The binder, an antibody Fv, covered a surface of microsporidian ribosomal protein L35Ae made up of a short helical stretch, neighbouring strands and several loops, rich in lysine and arginine. All structures and effects on binding described here were estimates from structure prediction, not measurements.

Target sequence: MQEALQNTTIPAVFVSHKRGLDVIHPERALLRINNVNNKETASKYIKNAVLFIYTNKKGETIYNNGVITRVHGNKGVVRAKFERNLCPKAIGQVVLVKLYKLENCQL

Starting design: VH: QVQLQQSGPELVKPGASVKISCKASGYTFIDHDISWVKQRPGEGPEWIGRIDLEDDEISSTGKFKDKATLTADKSSNTAYIHLSSLTSEDSAVYFCARNGNLDELDYWGQGTTLTVSS VL: DIQMTQSPASLSASVGEAVTITCRLSENVDGFLAWYQQKQGKSPQLLVYRASNLAEGVPSRFSGSGSGTQFSLKINSLQPEDFGTYYCQHHHNFPLTFGGGTKLEIK

Co-folded model of the target and the binder:
């Protein structure tokens, strides 16, 4: 699993949740993809699947799937939407960007 | 199926204020920014600004920063532009438009004609 | 703000002809340039985004091209419904700006 994911994914960092004035959107996140620093490069990852792997309080490994939805600004940041909420403690942790578009891949 | 429905025409006096609405349907409202565009008769469009409906961040063309205030009501899927201290230069058609995933303006409202007459 | 210059300002052509409209920018926009068609009394409609991508439902006789600071919209085999005004717009970063327009009239 880990070796296969390393061969088919690109690391990104969970930078922050997206939040409005009255509401935090805990399933929405800003990601910084490794070596992506402009809008042109970031745009190539729109619709790519993403994966956040963590261990829950029971010691179980959880696979939280998501998708890159759009670019954020022009410095290479992207927005993603996940199936499960992201814990604020996950800020700074690694999210795996899959090399396949979600619309072209059945999980 | 994406639709942006704007409020009706406005006739106002100089110095007044006006609020134009743009109701979105056919998609998840917070997934896309809403932009506002001004077009005077016989002229090309001018981008006024946009509101990011996820974090309520506003970006505007500098000349409109003191003229236009962008807001939204997420419970009603409605964006608003508030135009203040109106002059005849503000007479135009005002459009709302949805930003696509790369900030292209992919769907447009029908436009709202504002006439400022003395 | 990125200044945008369209040429020609107006153009007359016959049904069945091909036309090309150009847009020159003051700065590189990394290919983030859109084209819109506006018929009199109507809202603009997106034709092309990111220089060469056709928007959904746009006929294949429309094509966009260009890079750097110069972009073109080509319409092959003009149809009666293609007459109107065309605008370029960059969508690289805020503020977004439009070109001055090209009026395409029947000859």
């Amino acid at each position: 699993m880990q070796e296969a994911l390393q061969n088919t994914t690109i690391p990104a960092v969970f930078v922050s949740h997206k939040r409005g004035l009255d509401v935090i959107h805990p399933e929405r996140a800003l990601l910084r993809i490794n070596n992506v620093n402009n809008k042109e490069t970031a745009s190539k990852y729109i619709k790519n699947a993403v994966l956040f792997i963590y261990t829950n309080k029971k010691g179980e490994t959880i696979y939280n799937n998501g998708v890159i939805t759009r670019v954020h600004g022009n410095k290479g940041v992207v927005r993603a939407k996940f199936e499960r909420n992201l814990c604020p403690k996950a800020i700074g942790q690694v999210v795996l960007v899959k090399l396949y578009k979600l619309e072209n891949c059945q999980l | 199926q994406v639709q942006l429905q704007q409020s009706g025409p406005e006739l106002v006096k100089p110095g007044a204020s006006v609020k134009i609405s743009c109701k979105a349907s056919g998609y998840t409202f917070i997934d896309h920014d809403i932009s506002w565009v001004k077009q005077r008769p016989g002229e090309g469009p001018e981008w006024i600004g946009r509101i990011d409906l996820e974090d309520d961040e506003i970006s505007s063309t500098g000349k409109f920063k003191d003229k236009a205030t962008l807001t939204a009501d997420k419970s009603s899927n409605t964006a608003y532009i508030h135009l203040s201290s109106l002059t005849s230069e503000d007479s135009a058609v005002y459009f709302c438009a949805r930003n696509g995933n790369l900030d292209e303006l992919d769907y447009w409202g029908q436009g709202t004609t504002l006439t400022v007459s003395s | 703000d990125i200044q945008m210059t369209q040429s020609p300002a107006s153009l007359s052509a016959s049904v069945g002809e091909a036309v090309t409209i150009t847009c020159r920018l003051s700065e590189n926009v990394d290919g983030f340039l859109a084209w819109y068609q506006q018929k009199q009394g109507k809202s603009p409609q997106l034709l092309v985004y990111r220089a060469s991508n056709l928007a959904e439902g746009v006929p294949s006789r429309f094509s966009g091209s260009g890079s750097g600071t110069q972009f073109s919209l080509k319409i092959n085999s003009l149809q009666p419904e293609d007459f109107g005004t065309y605008y370029c717009q960059h969508h690289h970063n805020f503020p977004l700006t439009f070109g001055g327009g090209t009026k395409l009239e029947i000859k």

Heavy- and light-chain residues carry the prefixes H: and L:, and unprefixed residues belong to the target. Numbering is sequential along each chain. Each trial was made on the baseline, the best design up to that point.

## Trial 1: H:E54->T/L:R50->S

H:E54, in CDR-H2, formed salt bridges with R28 and R79 and touched K18 and G20, while L:R50, in CDR-L2, hydrogen-bonded to S43. Relative to the baseline, predicted binding deteriorated. The variant could not be placed reliably. Loss of the acid was a plausible cause, although the edits were not separated.

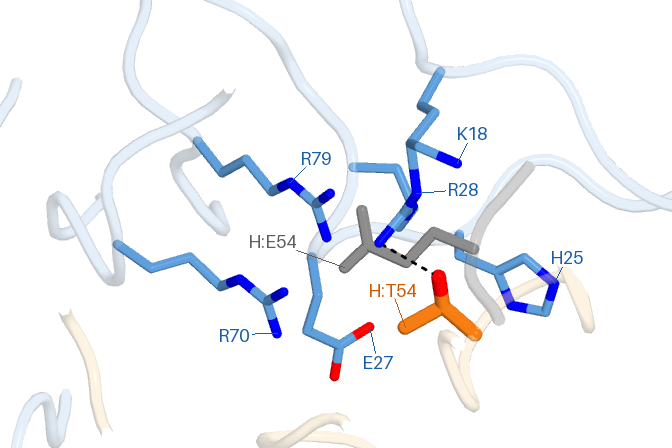
H:E54->T near K18, R28 and R79, with the old side chain gray, the new one orange and target residues blue. These views use one predicted model apiece and draw its polar contacts as dashes; some don't hold up in repeat predictions, and the text doesn't count them.

## Trial 2: H:N101->Q

H:N101, in CDR-H3, rested against R70. Once glutamine was introduced, the modelled interaction persisted essentially unaltered. The longer amide also reached I46 and hydrogen-bonded to the V71 backbone, additions that brought no evident benefit.

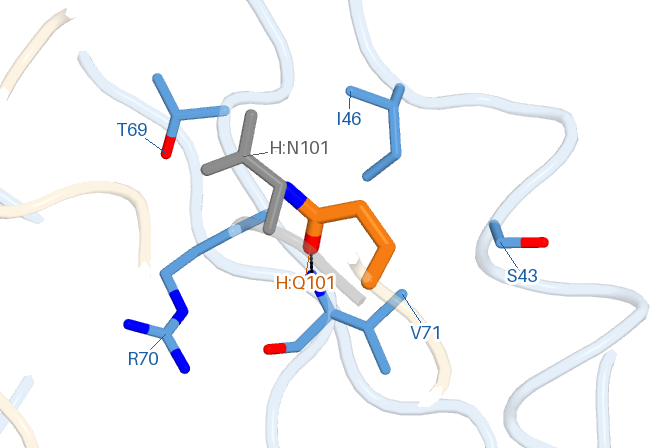
H:N101->Q beside I46, R70 and V71.

## Trial 3: H:L102->E/L:F32->H

H:L102 made a backbone hydrogen bond to K39 and contacted S43, I46 and V71; L:F32, in CDR-L1, lay against K39, E40 and S43. The variant kept its predicted affinity. Glutamate retained the backbone bond and hydrogen-bonded to S43, while histidine touched only K39. The new polar contact may have offset the lost packing.

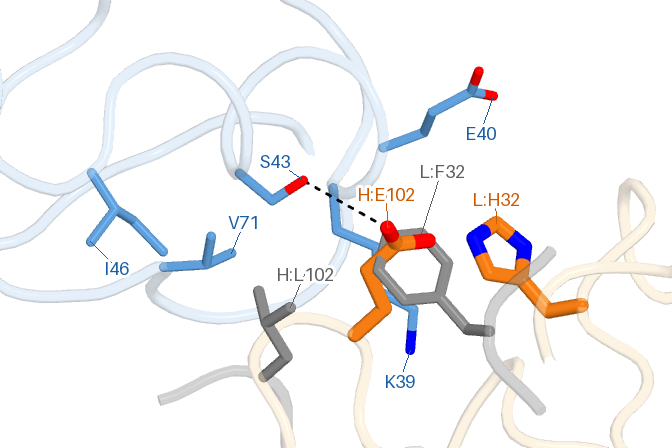
H:L102->E/L:F32->H around K39, E40 and S43.

## Trial 4: H:D55->T/L:F32->W

H:D55 formed a salt bridge with K18, and L:F32 covered the helix at K39, E40 and S43. Computed binding remained about level with the baseline. Threonine touched H17, tryptophan contacted K39 and E40, and CDR-H2 lost its hold on K18, which suggested that this lysine was dispensable.

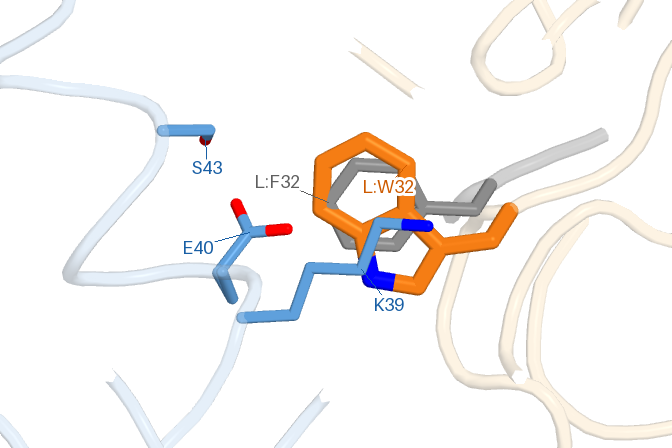
L:F32->W against K39, E40 and S43.

## Trial 5: H:E54->R

This edit reversed the charge of the glutamate that bridged R28 and R79. With arginine in place, the predicted interaction weakened. No dependable pose emerged. As in trial 1, the acid had been removed, and here repulsion from the target's arginines probably added to the cost.

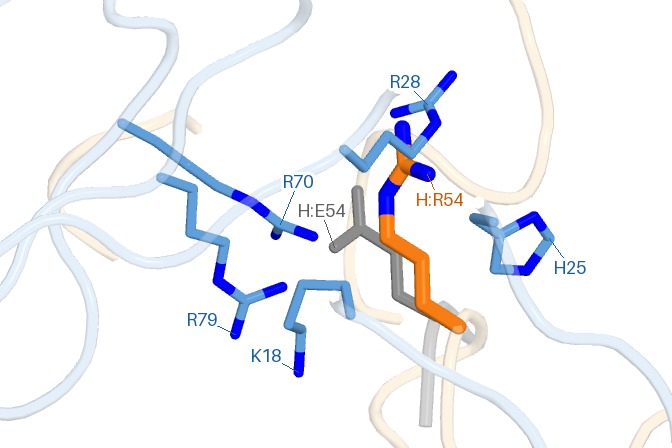
H:E54->R near R28 and R79, with the variant laid onto the earlier design's pose.

## Trial 6: L:F32->Y

The phenylalanine lying on K39, E40 and S43 received a hydroxyl group. The variant gained predicted affinity and became the baseline. Tyrosine stayed against K39 and hydrogen-bonded to the E40 backbone, although H:I30 and H:D31 lost contact with R28. That bond, seen with neither histidine nor tryptophan, was the likely advantage.

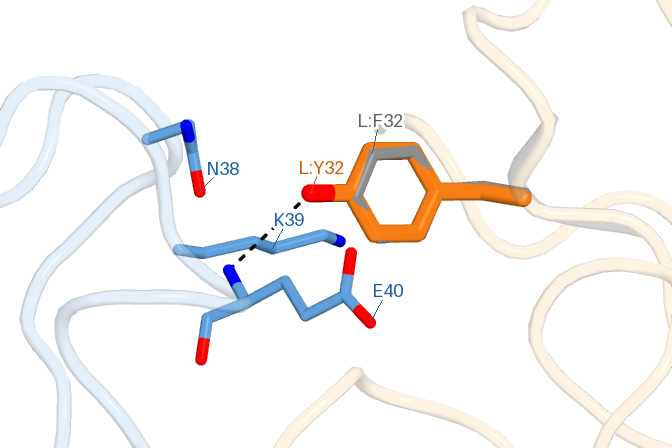
L:F32->Y beside N38, K39 and E40, with the old binder laid onto the new pose.

## Trial 7: H:L102->T

H:L102 now lay against K39 and E40, still bonding to K39 through its backbone. Against the baseline, modelled binding deteriorated. Threonine preserved the K39 contacts but lost E40. Shorter than leucine or the glutamate of trial 3, it probably covered too little of the helix.

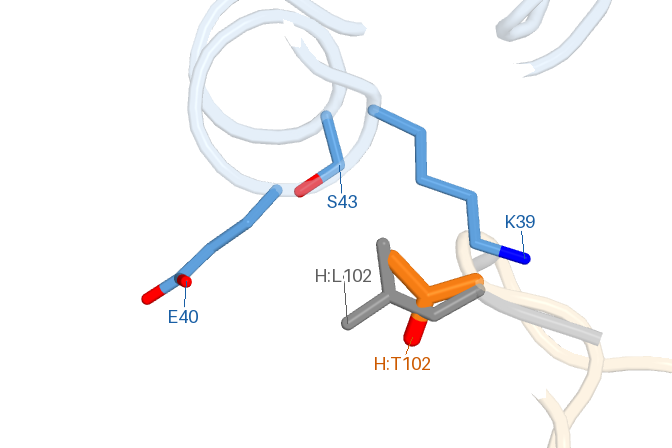
H:L102->T beside K39, E40 and S43.

## Trial 8: L:H92->D

L:H92, in CDR-L3, made a backbone hydrogen bond to K39. Once aspartate was introduced, the computed interaction strengthened, and the edit was carried forward. The backbone bond remained, and hydrogen bonds appeared from L:N93 to N74 and from the H:I30 backbone to R70. Aspartate formed no salt bridge, but its charge may have suited the basic surroundings.

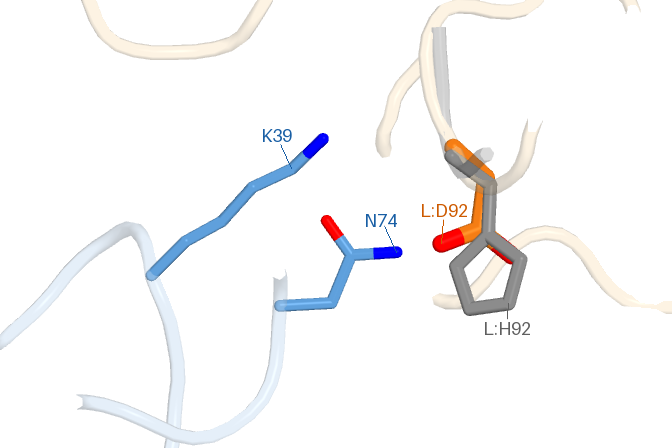
L:H92->D near K39 and N74.

## Trial 9: H:D33->F

H:D33, in CDR-H1, formed a salt bridge with R70. The variant lost predicted affinity. Phenylalanine lay against R70, and the salt bridge between H:D52 and that arginine also disappeared. An aromatic ring was apparently a poor substitute for charge pairing.

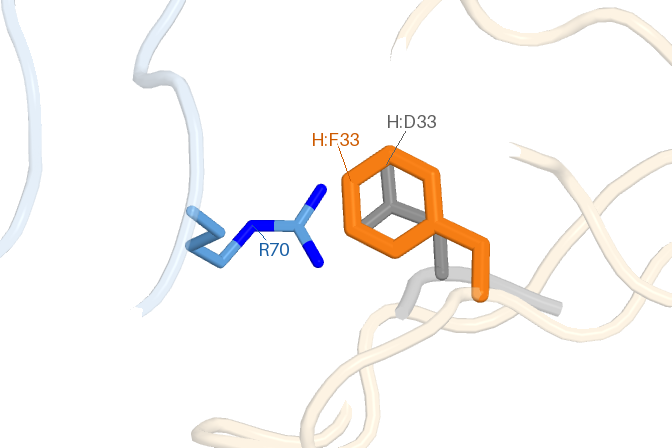
H:D33->F against R70.

## Trial 10: H:L102->T

The leucine touching K39 and E40 was again replaced by threonine, now with L:D92 present. Predicted binding fell below the baseline. Threonine again held K39 but missed E40, which supported the inference that this position needed reach.

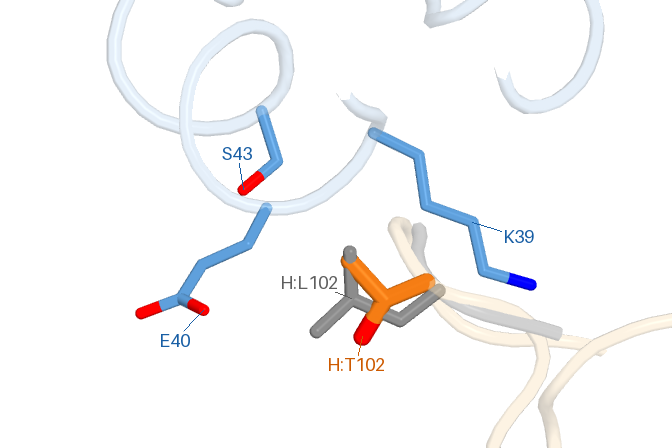
H:L102->T near K39, E40 and S43.

## Trial 11: H:D31->Y

H:D31, in CDR-H1, by now only grazed T69 and R70. With tyrosine introduced, the modelled interaction strengthened, giving a new baseline. The ring settled against T69 and the C-terminal L107, and the H:E54 backbone gained a hydrogen bond to H25. An underused acid had probably given way to useful nonpolar packing.

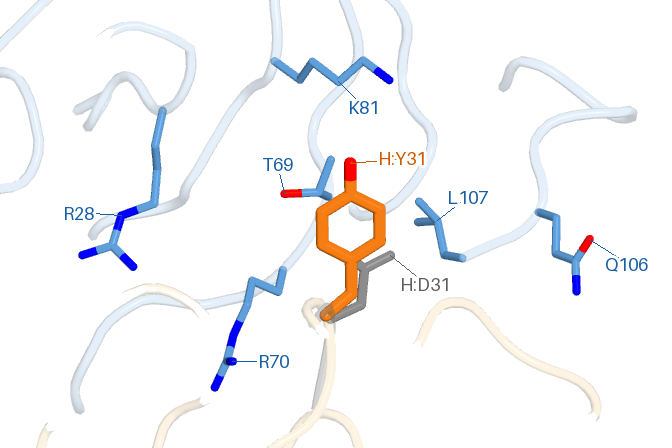
H:D31->Y near T69, R70 and L107.

## Trial 12: H:Y27->F

H:Y27, also in CDR-H1, brushed Q106 and L107. The variant kept its computed affinity, and the baseline retained tyrosine. Phenylalanine was equally peripheral, so the hydroxyl seemed unimportant. The H:E54 bond to H25 vanished without apparent cost.

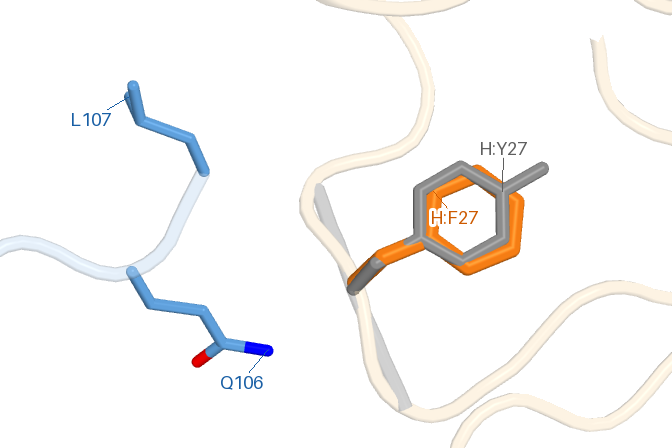
H:Y27->F near Q106 and L107.

## Trial 13: H:D52->G

H:D52, in CDR-H2, formed salt bridges with both R70 and R79. Relative to the baseline, predicted binding deteriorated sharply. No credible placement remained. Glycine removed a carboxylate shared between these arginines and may also have loosened the loop.

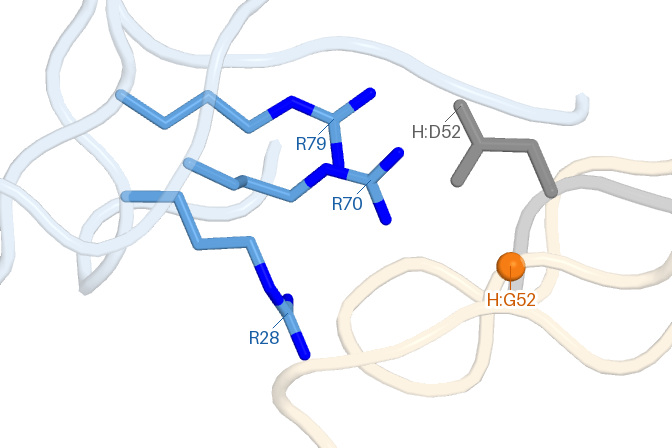
H:D52->G near R28, R70 and R79.

## Trial 14: H:L102->W/H:D103->V

H:L102 held K39 through packing and a backbone hydrogen bond, and H:D103 formed a salt bridge with it. Once both edits were introduced, the modelled interaction weakened greatly. The complex had no trustworthy pose. Crowding by tryptophan, loss of the acid, or both could have been responsible.

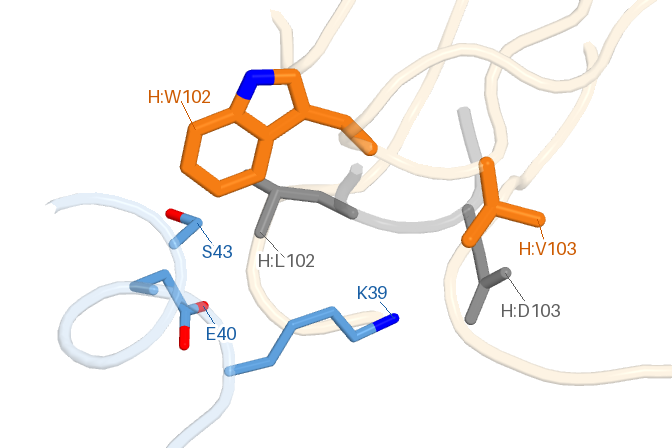
H:L102->W/H:D103->V around K39, E40 and S43.

## Trial 15: H:D55->E/L:R50->Y

H:D55 packed against K18 and formed a salt bridge with it, and L:R50 now did the same with E40. The variant gained predicted affinity, and both edits entered the baseline. The longer acid touched R19 and bridged R28 and R79, while H:E54 gave up its salt bridge to R28; tyrosine rested on E40. Better reach into the arginine cluster may have helped, but neither edit was tested alone.

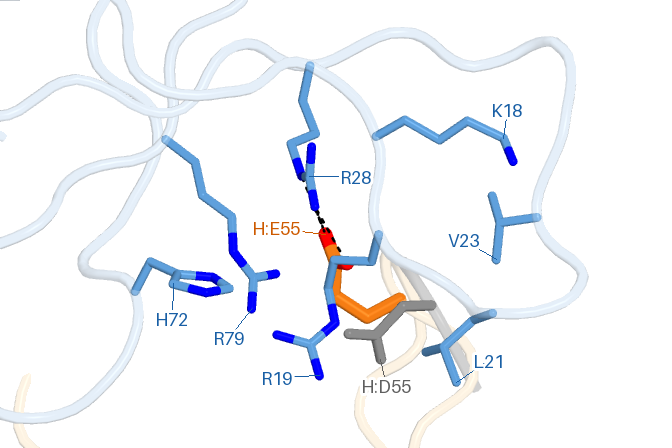
H:D55->E among K18, R19, R28 and R79.

## Trial 16: H:Y31->R

H:Y31 lay against T69 and L107. Compared with the baseline, computed binding deteriorated. Arginine kept T69 and made a backbone hydrogen bond to R70, but lost L107 and came close to K81. H:T28 also lost its bond to Q106, and H:E55 its bridge to R28. Charge repulsion and poorer packing were the likely causes.

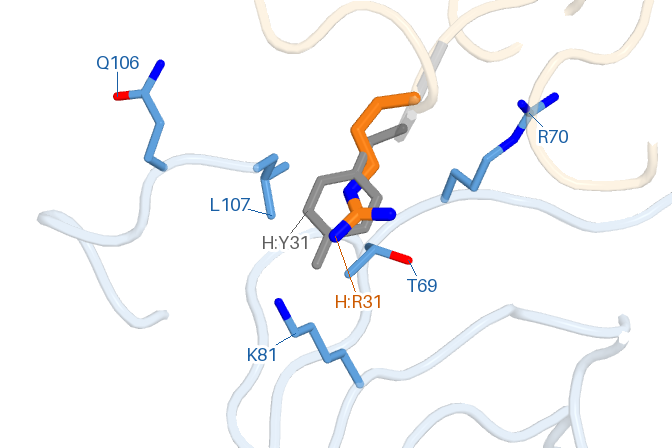
H:Y31->R near T69, K81 and L107.

## Trial 17: H:D33->N/H:D56->L

H:D33 formed a salt bridge with R70, whereas H:D56, in CDR-H2, had no consistent partner. With these edits, the predicted interaction weakened. Asparagine made a hydrogen bond to R70, leucine touched L21, and the R28 salt bridge passed from H:E55 to H:E54. Neutralising H:D33 was a plausible cause, in line with trial 9, although H:D56->L may have contributed.

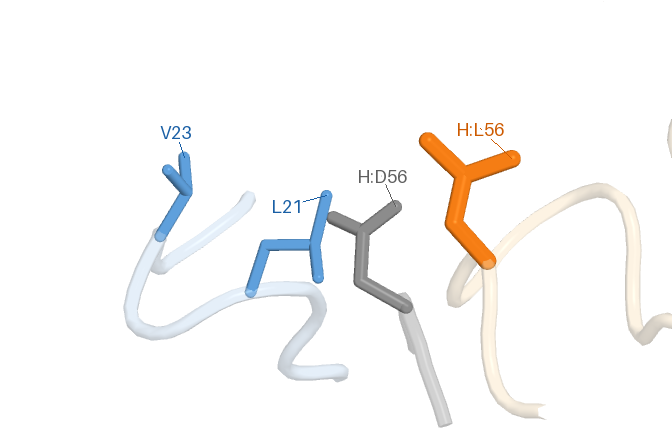
H:D56->L near L21 and V23.

## The resulting design

The best design was that of trial 15, carrying H:D31->Y/H:D55->E/L:F32->Y/L:R50->Y/L:H92->D. Its interface was modelled with confidence, and it was predicted to bind far better than the starting design.

Final design: VH: QVQLQQSGPELVKPGASVKISCKASGYTFIYHDISWVKQRPGEGPEWIGRIDLEEDEISSTGKFKDKATLTADKSSNTAYIHLSSLTSEDSAVYFCARNGNLDELDYWGQGTTLTVSS VL: DIQMTQSPASLSASVGEAVTITCRLSENVDGYLAWYQQKQGKSPQLLVYYASNLAEGVPSRFSGSGSGTQFSLKINSLQPEDFGTYYCQHHDNFPLTFGGGTKLEIK

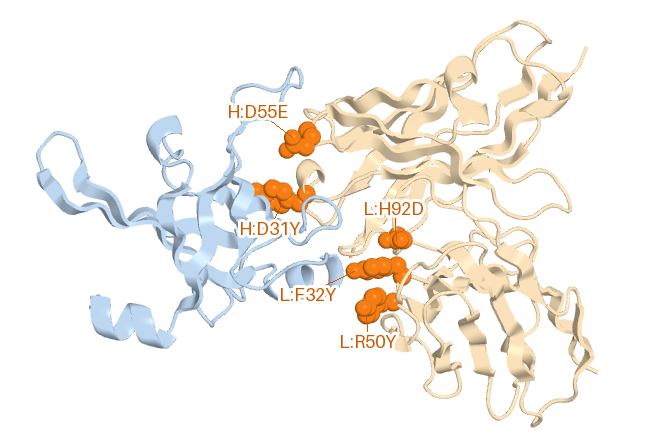
The final complex, with the target pale blue, the binder pale orange and side chains that differ from the start as orange spheres.

The predictions favoured acids facing the target's arginines: H:D33 and H:D52 at R70, H:D52, H:E54 and H:E55 at R79, H:E55 at R28, and H:E57 at R19. A second anchor was K39, held by the H:D103 salt bridge and by the backbones of H:L102, L:H91 and L:D92, where aspartate was preferred to histidine. The helix around K39 suited a side chain of leucine's reach at H:102 and a tyrosine at L:32 able to bond to the E40 backbone. Tyrosine was also favoured at H:31, against T69 and L107, and was accommodated at L:50.

The predictions argued against removing the acids at H:33, H:52 or H:54, placing arginine at H:31 or H:54 beside the target's own positive charges, and shortening H:102 to threonine. Tryptophan at H:102 combined with loss of the H:103 acid was also strongly disfavoured.